An aspartate on a surface loop stood out at this site on a phosphate ABC transporter substrate-binding protein from Desulfobacteraceae, its charged side chain met by several residues of the starting nanobody. All structures and binding outcomes here were computed, and none was measured.

Target sequence: MANTTVSASDLVVIVHPDNPMTRISQKDVSDMFLGRQRTFPTGDPALVLEANRNSSIRETFFLRLNGMTLKRLNAYWARLQFSGNVQPPPEMENSQAVLAAVRRHQNAIGYIDAGILDDTVKSVLRLKE

Starting nanobody: QVQLVESGGGLVQAGGSLRLSCAASGSIFSIYGTGWYRQAPGKQRELVATINRNGGTYYADSVKGRFTISRDNAKNTVYLQMNSLKPEDTAVYYCRHSGYRGSTYVPYWGQGTQVTVSS

A model of the two together, with the target as the first chain:
């Protein structure tokens, strides 16, 4: 039995397979998931799908993406929601739910455990451990 | 480079079965998705079945319940068991592996194997 949690803990950002984008920068992903940008870099509207609020995958994602802890992320959203103009992205139950939603919606973007990645969606960024 | 070698195609009567194999060789690290596609004459290539690193599977509606994708990690081989074959299953079947090479997500395709289902 290998220590597969190290290998299996890669995260991937996924989009619909018909989305023409093949890569996205960590900066653009960060801006989209923090509500600073409501579109893909191409200008097309995006449906941003967040992981479950207190999940380890969400914590790992933001730490790898931009160094934010869950504590700082929650404080960030509390401040923005208090101001009344920005809502956090809708959260999904788990990686499988994210994958299913991205498969169904051409404008969706989300992140998942790399272990469930398949050809029904397209990976545009890998966040390695 | 990853090299994919497909086998198991052929001519079969309707209702029959075939098992396709896709053996991978070369640098196969960072592979995340494996799938079977098919292309009938005059049609676009379509996804048939996929299997992910965790063993989760997905099937096109047209083959659900008749086809089974599986993997033997020890042999670096992916299989497509095709049962209850119909003439409309006639196509060239392609194996695809997808994974990262550095920061780039790269597909690798096999050469294709012909499956012909006679009525």
């Amino acid at each position: 039995m290998a220590n597969t949690t190290v290998s299996a803990s890669d995260l991937v950002v996924i989009v619909h397979p018909d989305n023409p984008m093949t890569r996205i920068s960590q900066k653009d992903v960060s801006d989209m998931f923090l509500g600073r940008q409501r579109t893909f870099p191409t200008g097309d509207p995006a449906l941003v799908l967040e992981a479950n609020r207190n999940s380890s995958i969400r914590e790992t994602f933001f730490l790898r993406l931009n160094g934010m802890t869950l504590k700082r992320l929650n404080a960030y959203w509390a401040r923005l929601q208090f101001s009344g103009n920005v809502q956090p992205p809708p959260e999904m139950e788990n990686s499988q739910a994210v994958l299913a939603a991205v498969r169904r919606h051409q404008n969706a973007i989300g992140y998942i455990d790399a272990g469930i990645l398949d050809d029904t969606v397209k990976s545009v960024l890998r966040l390695k451990e | 480079q990853v090299q994919l070698v497909e086998s198991g195609g052929g001519l079969v009567q309707a209702g029959g079965s075939l098992r396709l194999s896709c053996a991978a060789s070369g640098s196969i690290f960072s592979i995340y998705g494996t799938g079977w596609y098919r292309q009938a004459p005059g049609k676009q290539r379509e996804l048939v079945a996929t299997i992910n690193r965790n063993g989760g599977t997905y099937y096109a509606d047209s083959v659900k319940g008749r086809f089974t994708i599986s993997r033997d990690n020890a042999k670096n081989t992916v299989y497509l068991q095709m049962n209850s074959l119909k003439p409309e299953d006639t196509a060239v079947y392609y194996c695809r592996h997808s994974g990262y090479r550095g920061s780039t997500y790269v597909p690798y395709w096999g050469q294709g194997t012909q499956v012909t289902v006679s009525s």

Numbering ran sequentially along each chain, without an antibody scheme. The aspartate, target D119, was approached by binder Y37, T50, R96 and S98. The binder's CDR2 lay along target G115 and I116, while CDR1 and CDR3 reached L117, S123 and R126. Every edit was made to the binder, and each candidate was compared with the working design, the best found up to that point.

The first candidate was S30N/S98T. S30 in CDR1 grazed target R126, and S98 in CDR3 hydrogen-bonded to target D119. The pair ranked better and became the working design. N30 still only grazed R126, and T98 kept the bond to D119. Threonine's branching may have steadied the hydroxyl, but the contacts did not explain the gain or say which edit supplied it.

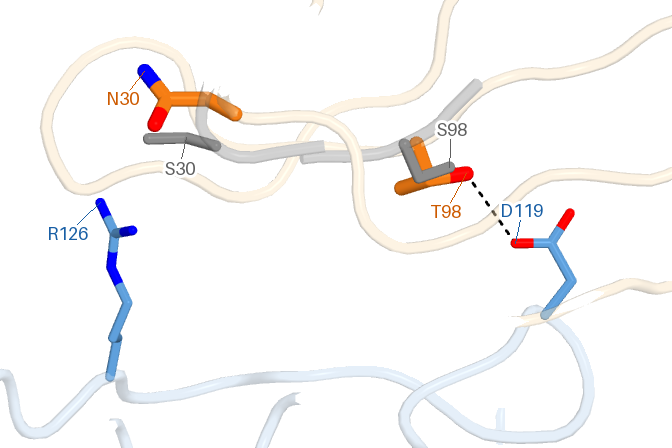
S98T and S30N near target D119 and R126, with old side chains in gray, new ones in orange and target residues in blue. In every panel, a dashed line is a polar contact in that particular model; the discussion ignores those that don't recur across predictions.

N30S/Y58H reversed the edit beside target R126 and replaced a CDR2 tyrosine that rested on target R103 and T120. The ranking was essentially unchanged, and the working design stayed. S30 made no lasting contact, while H58 leaned on the same residues as tyrosine had, suggesting that a smaller ring could serve in this setting.

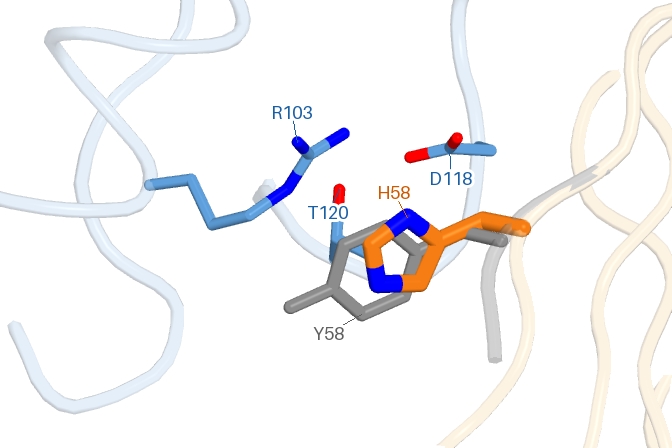
Y58H beside target R103, D118 and T120.

N54S shortened a CDR2 residue that lay against target G115, with a backbone-to-backbone hydrogen bond and further bonding to that glycine's main chain. The calculation strongly disfavored it, and no reliable binding pose emerged. Serine has the same backbone atoms, so the loss probably reflected the asparagine side chain, through its amide or its influence on the shape of the turn.

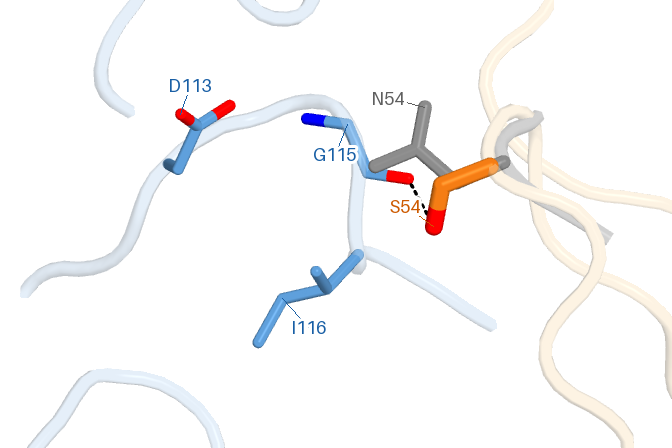
N54S near target D113, G115 and I116.

F29I/S103V altered F29 in CDR1, which had no regular target contact, and binder S103 in CDR3, which hydrogen-bonded to target R23. This candidate ranked far worse and could not be placed with confidence. Valine has no hydroxyl to offer R23, and isoleucine might have disturbed CDR1, but the two effects could not be separated.

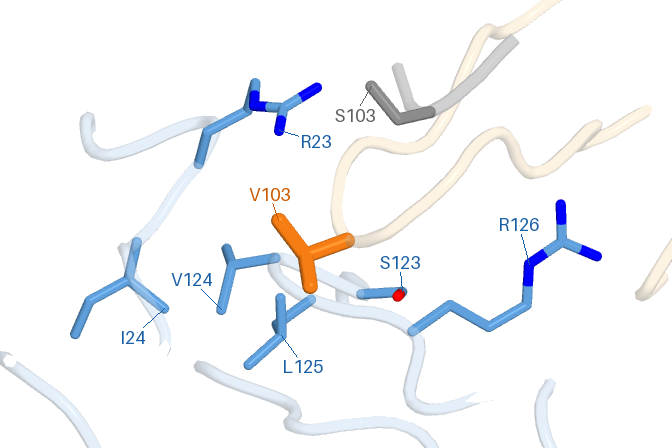
S103V laid onto the earlier design's pose, near target R23, S123 and R126.

Y105Q replaced a CDR3 ring that sat against target L117 and S123. It ranked worse. Q105 touched target K122 and bonded to the S123 backbone but left L117. Binder R53 and Y100 gained contacts with target V6, while Y32 lost target A114 and N54 lost its backbone pairing with G115. The new polar contacts apparently did not make up for an aromatic face over the leucine.

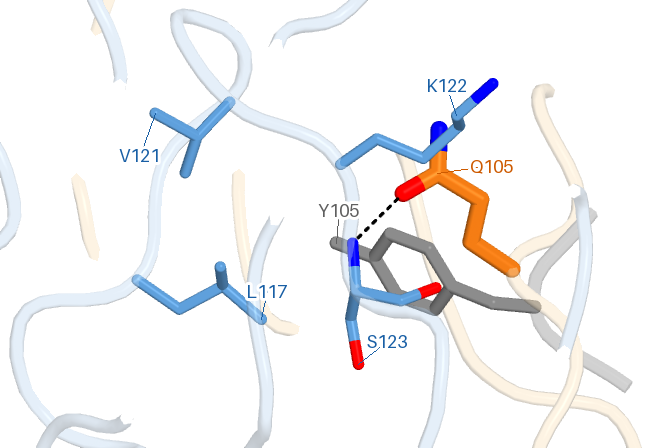
Y105Q among target L117, V121, K122 and S123.

F29M changed only the CDR1 phenylalanine, a residue with no consistent contact across the interface. It was heavily disfavored, leaving no dependable pose. With both isoleucine and methionine appearing in candidates that lost the pose, the likeliest reading was that the ring supported CDR1 from within the nanobody.

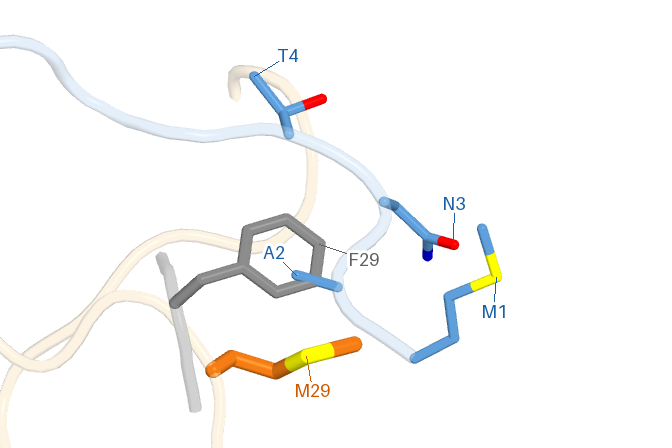
F29M with target M1, A2, N3 and T4.

In Y58W/S103D, the edits fell on the tyrosine against target R103 and T120 and on the serine bonded to target R23. The calculation favored this candidate, which became the working design. W58 kept the tyrosine's partners, and binder D103 formed a salt bridge with target K128. Framework L47 now touched target D119 and T120, and T50 touched D118. A broader ring and a complementary charge were both plausible contributors, though neither was tested alone.

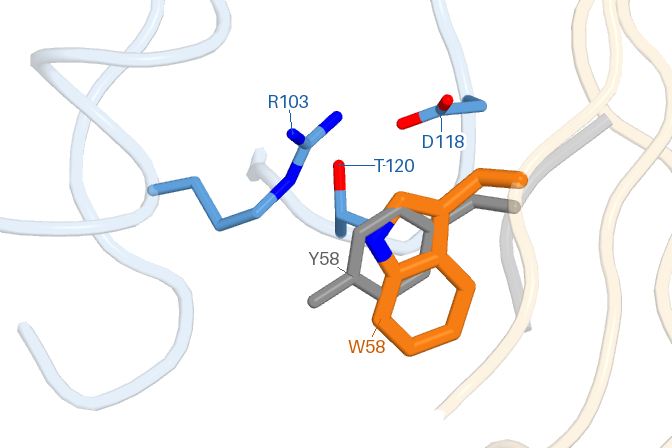
Y58W beside target R103, D118 and T120.

T50I/N52R changed two CDR2 residues, T50 against target D118 and N52 against target I116. It ranked far worse, with no convincing placement on the target. Isoleucine would have put a purely nonpolar group beside an acidic loop, and arginine may have been too long for the space at I116. Either could have been responsible.

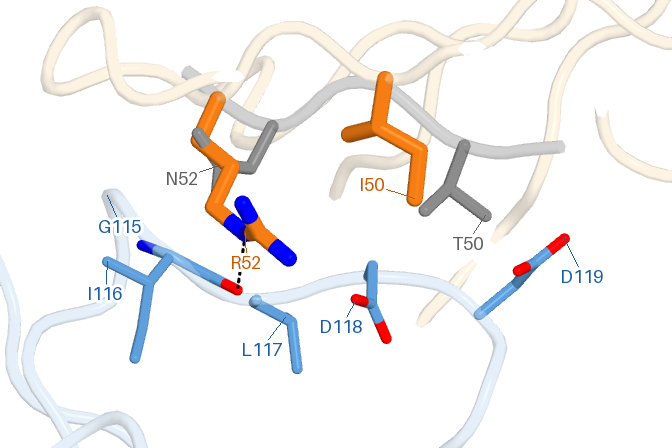
N52R and T50I along the target stretch from G115 to D119.

R53Y/G102F put rings at two positions that made backbone hydrogen bonds. R53 in CDR2 paired with target G115 and also touched V6, and G102 in CDR3 bonded to target R126. The result was a far worse ranking and no trustworthy pose. Such bonds require close approach, which the rings may have obstructed, and glycine may also have allowed a bend that phenylalanine resisted.

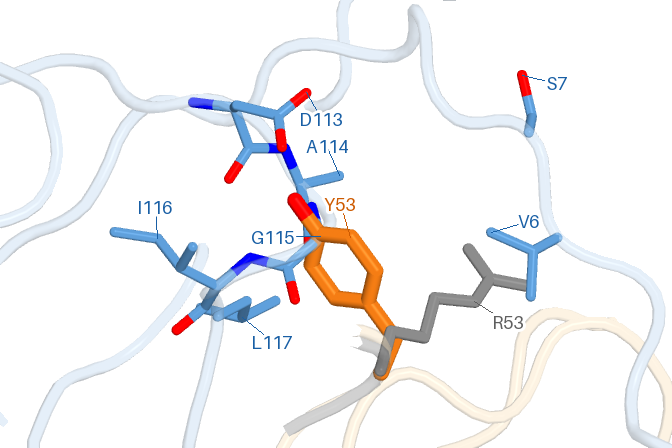
R53Y laid onto the earlier design's pose, near target V6, A114 and G115.

Y100I/D103N edited CDR3, where Y100 rested on target V12 and R126 and bonded to S123, and D103 paired with target K128. It ranked about level and was not carried forward. I100 kept only R126, and N103 merely brushed R126 and K128. Binder Y105 picked up V12 and R126, which perhaps compensated. Neither the Y100 hydroxyl nor the salt bridge appeared indispensable.

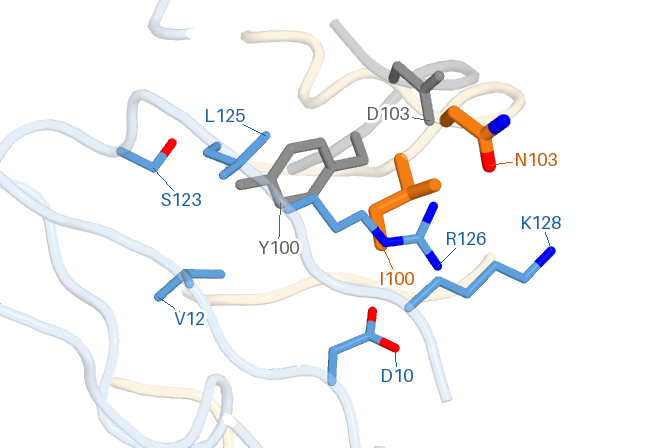
Y100I and D103N near target V12, S123, R126 and K128.

T50Y/R96Y replaced T50, which touched target D118, and R96 in CDR3, which formed a salt bridge with target D119. The calculation disfavored it by a wide margin and settled on no reliable pose. Two large rings probably crowded the acidic loop. A positive charge was removed as well, but this candidate could not show whether that mattered.

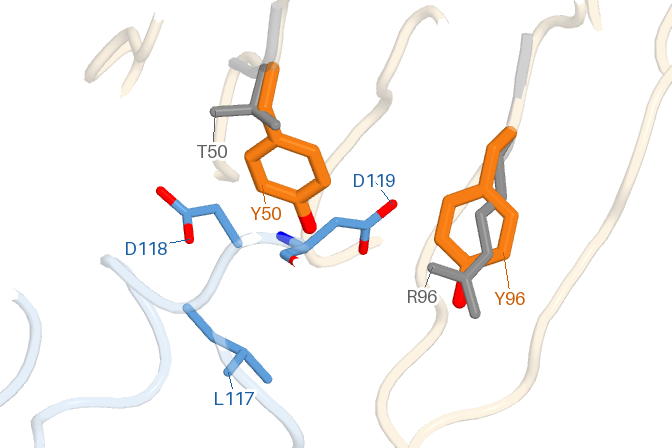
T50Y and R96Y laid onto the earlier design's pose, around target L117, D118 and D119.

N54R/Y105W revisited the asparagine paired with target G115 and the tyrosine on target L117 and S123. It ranked far worse, and its placement was uncertain. Since serine at binder position 54 had also cost the pose, losing the asparagine was a plausible cause, and tryptophan at 105 could not be judged separately.

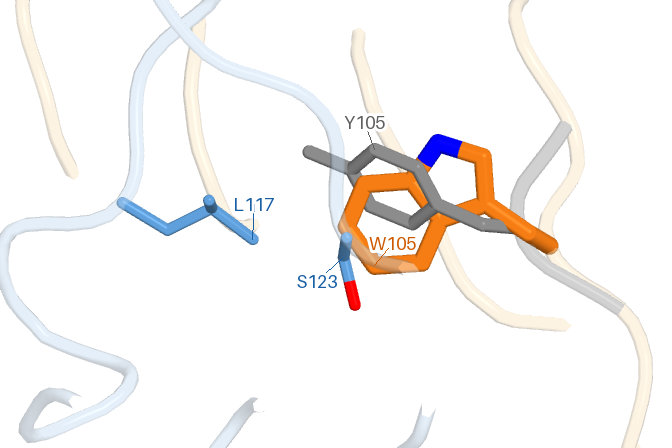
Y105W laid onto the earlier design's pose, beside target L117 and S123.

R53S/W58H reduced the size of R53, which touched target V6 and paired with G115, and of W58, which covered target R103 and T120. This candidate was strongly disfavored. S53 held the G115 pairing but lost V6, and H58 kept its partners. Binder L47 came away from target D119 and T120, and the salt bridge to K128 disappeared. Histidine had earlier been tolerated in place of tyrosine, so the cost may have come from giving up tryptophan's breadth, arginine's reach, or both.

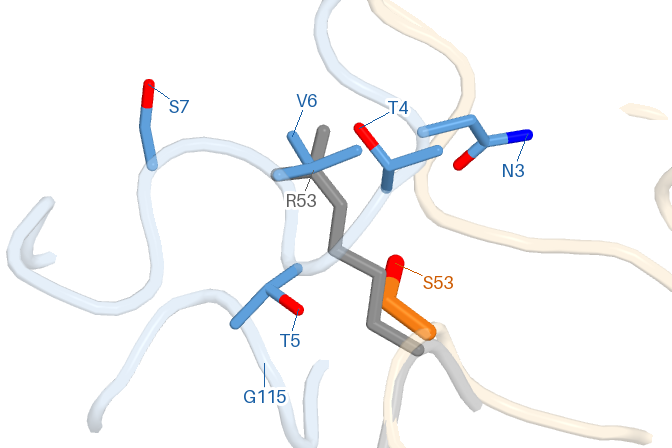
R53S near target T5, V6, S7 and G115.

G33M/N52L changed a CDR1 glycine that grazed target L117 and the CDR2 asparagine against target I116. It ranked far worse and yielded no credible pose. Methionine may have found no room where glycine had been, and leucine lacked the amide with which N52 had bonded to the I116 backbone in the starting design. Both replacements of N52 had come with another edit, so its role remained an inference.

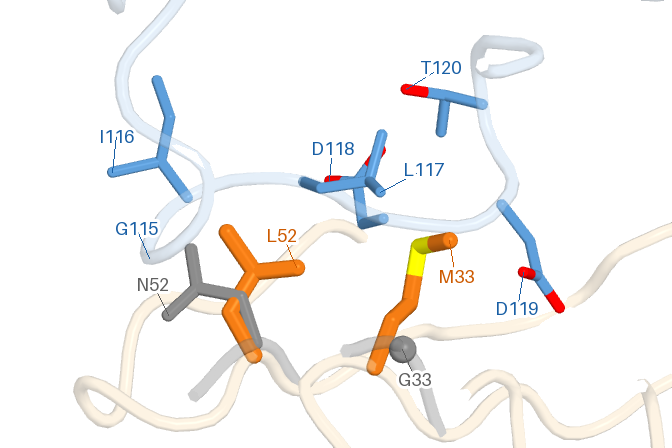
N52L and G33M along the target stretch from G115 to T120.

T34Q lengthened a CDR1 residue that had no stable contact with the target. It ranked far better and became the working design. Q34 only skimmed target D119, but binder T50 gained a hydrogen bond to the D119 backbone, while R96 lost its contact and salt bridge with that residue. The benefit was probably indirect, perhaps a repacking within the nanobody that seated the target loop differently. The salt bridge was evidently not required for a high ranking.

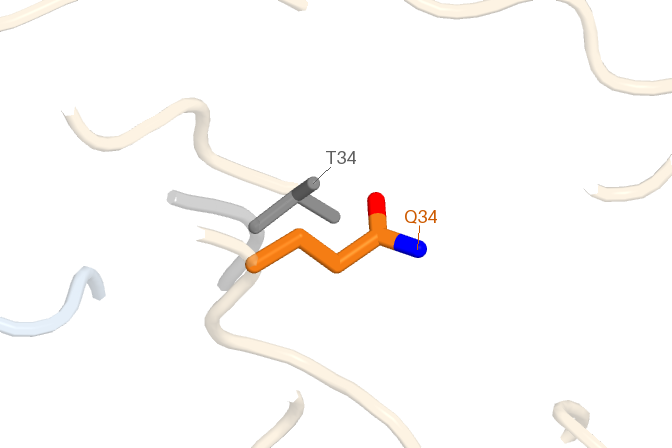
T34Q, with no target residue close enough to be drawn.

N30S/W58N edited the asparagine at the edge of target R126 and the tryptophan on target R103 and T120. The calculation ranked it far worse. S30 still skimmed R126, but N58 made only glancing contact with target R103, D118 and T120. Binder Y37 lost its packing on D119, and L47 left D119 and T120. Salt bridges from R96 to target D119 and from binder D103 to target R23 did not rescue it. As N30S had appeared earlier in a neutral candidate, removal of the ring was the likelier cause.

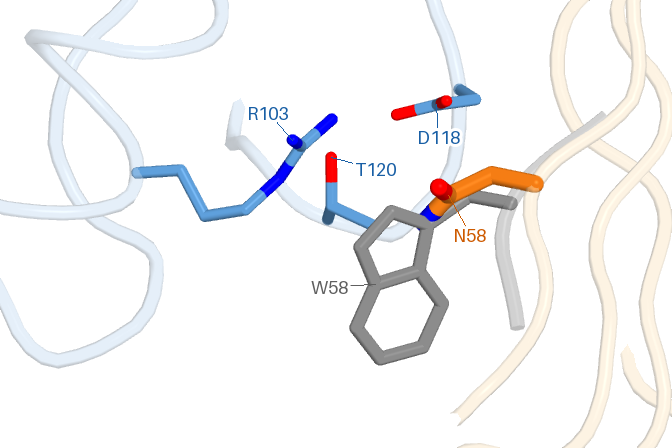
W58N beside target R103, D118 and T120.

The best design overall was the one that added T34Q, carrying S30N/T34Q/Y58W/S98T/S103D in total. It ranked far better than the starting nanobody, and its interface was predicted with confidence.

Final nanobody: QVQLVESGGGLVQAGGSLRLSCAASGSIFNIYGQGWYRQAPGKQRELVATINRNGGTWYADSVKGRFTISRDNAKNTVYLQMNSLKPEDTAVYYCRHTGYRGDTYVPYWGQGTQVTVSS

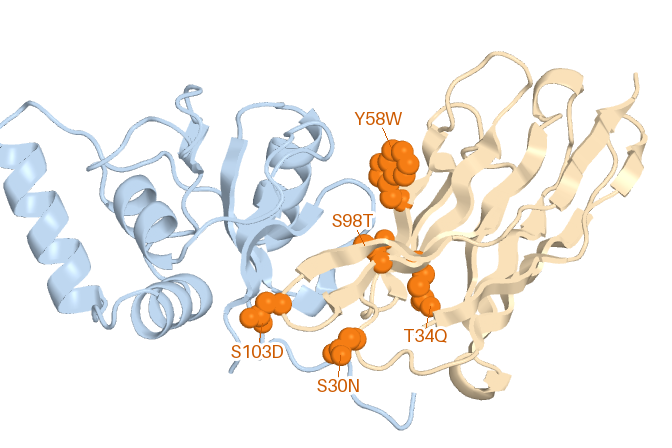
The whole final complex, with the target in pale blue, the binder in pale orange and side chains that differ from the start as orange spheres.

The predictions favored a binder fitted closely around the target stretch from G115 to T120. Target D119 was best served by neutral hydrogen-bonding groups from binder Y37, T50 and T98, with L47 alongside and glutamine at 34 apparently helping indirectly. G115 and I116 were held through their backbone by binder N52, R53 and N54, with the clearest case for keeping asparagine at 54. Target R103 and T120 suited an aromatic ring at binder 58, tryptophan in the best design, and L117 suited the tyrosines at 32 and 105. Binder Y100 and G102 completed the contact at target S123 and R126, although position 100 appeared to tolerate isoleucine.

The calculation disfavored replacing the seemingly structural F29 and exchanging the rings at 58 or 105 for polar amides. It also disfavored the candidates that added bulk at binder 33, 50, 52, 53, 96 or 102, though those edits were only tested in pairs. Salt bridges alone were a poor guide to predicted binding, which seemed to depend more on backbone hydrogen bonds and close packing around the aspartate loop.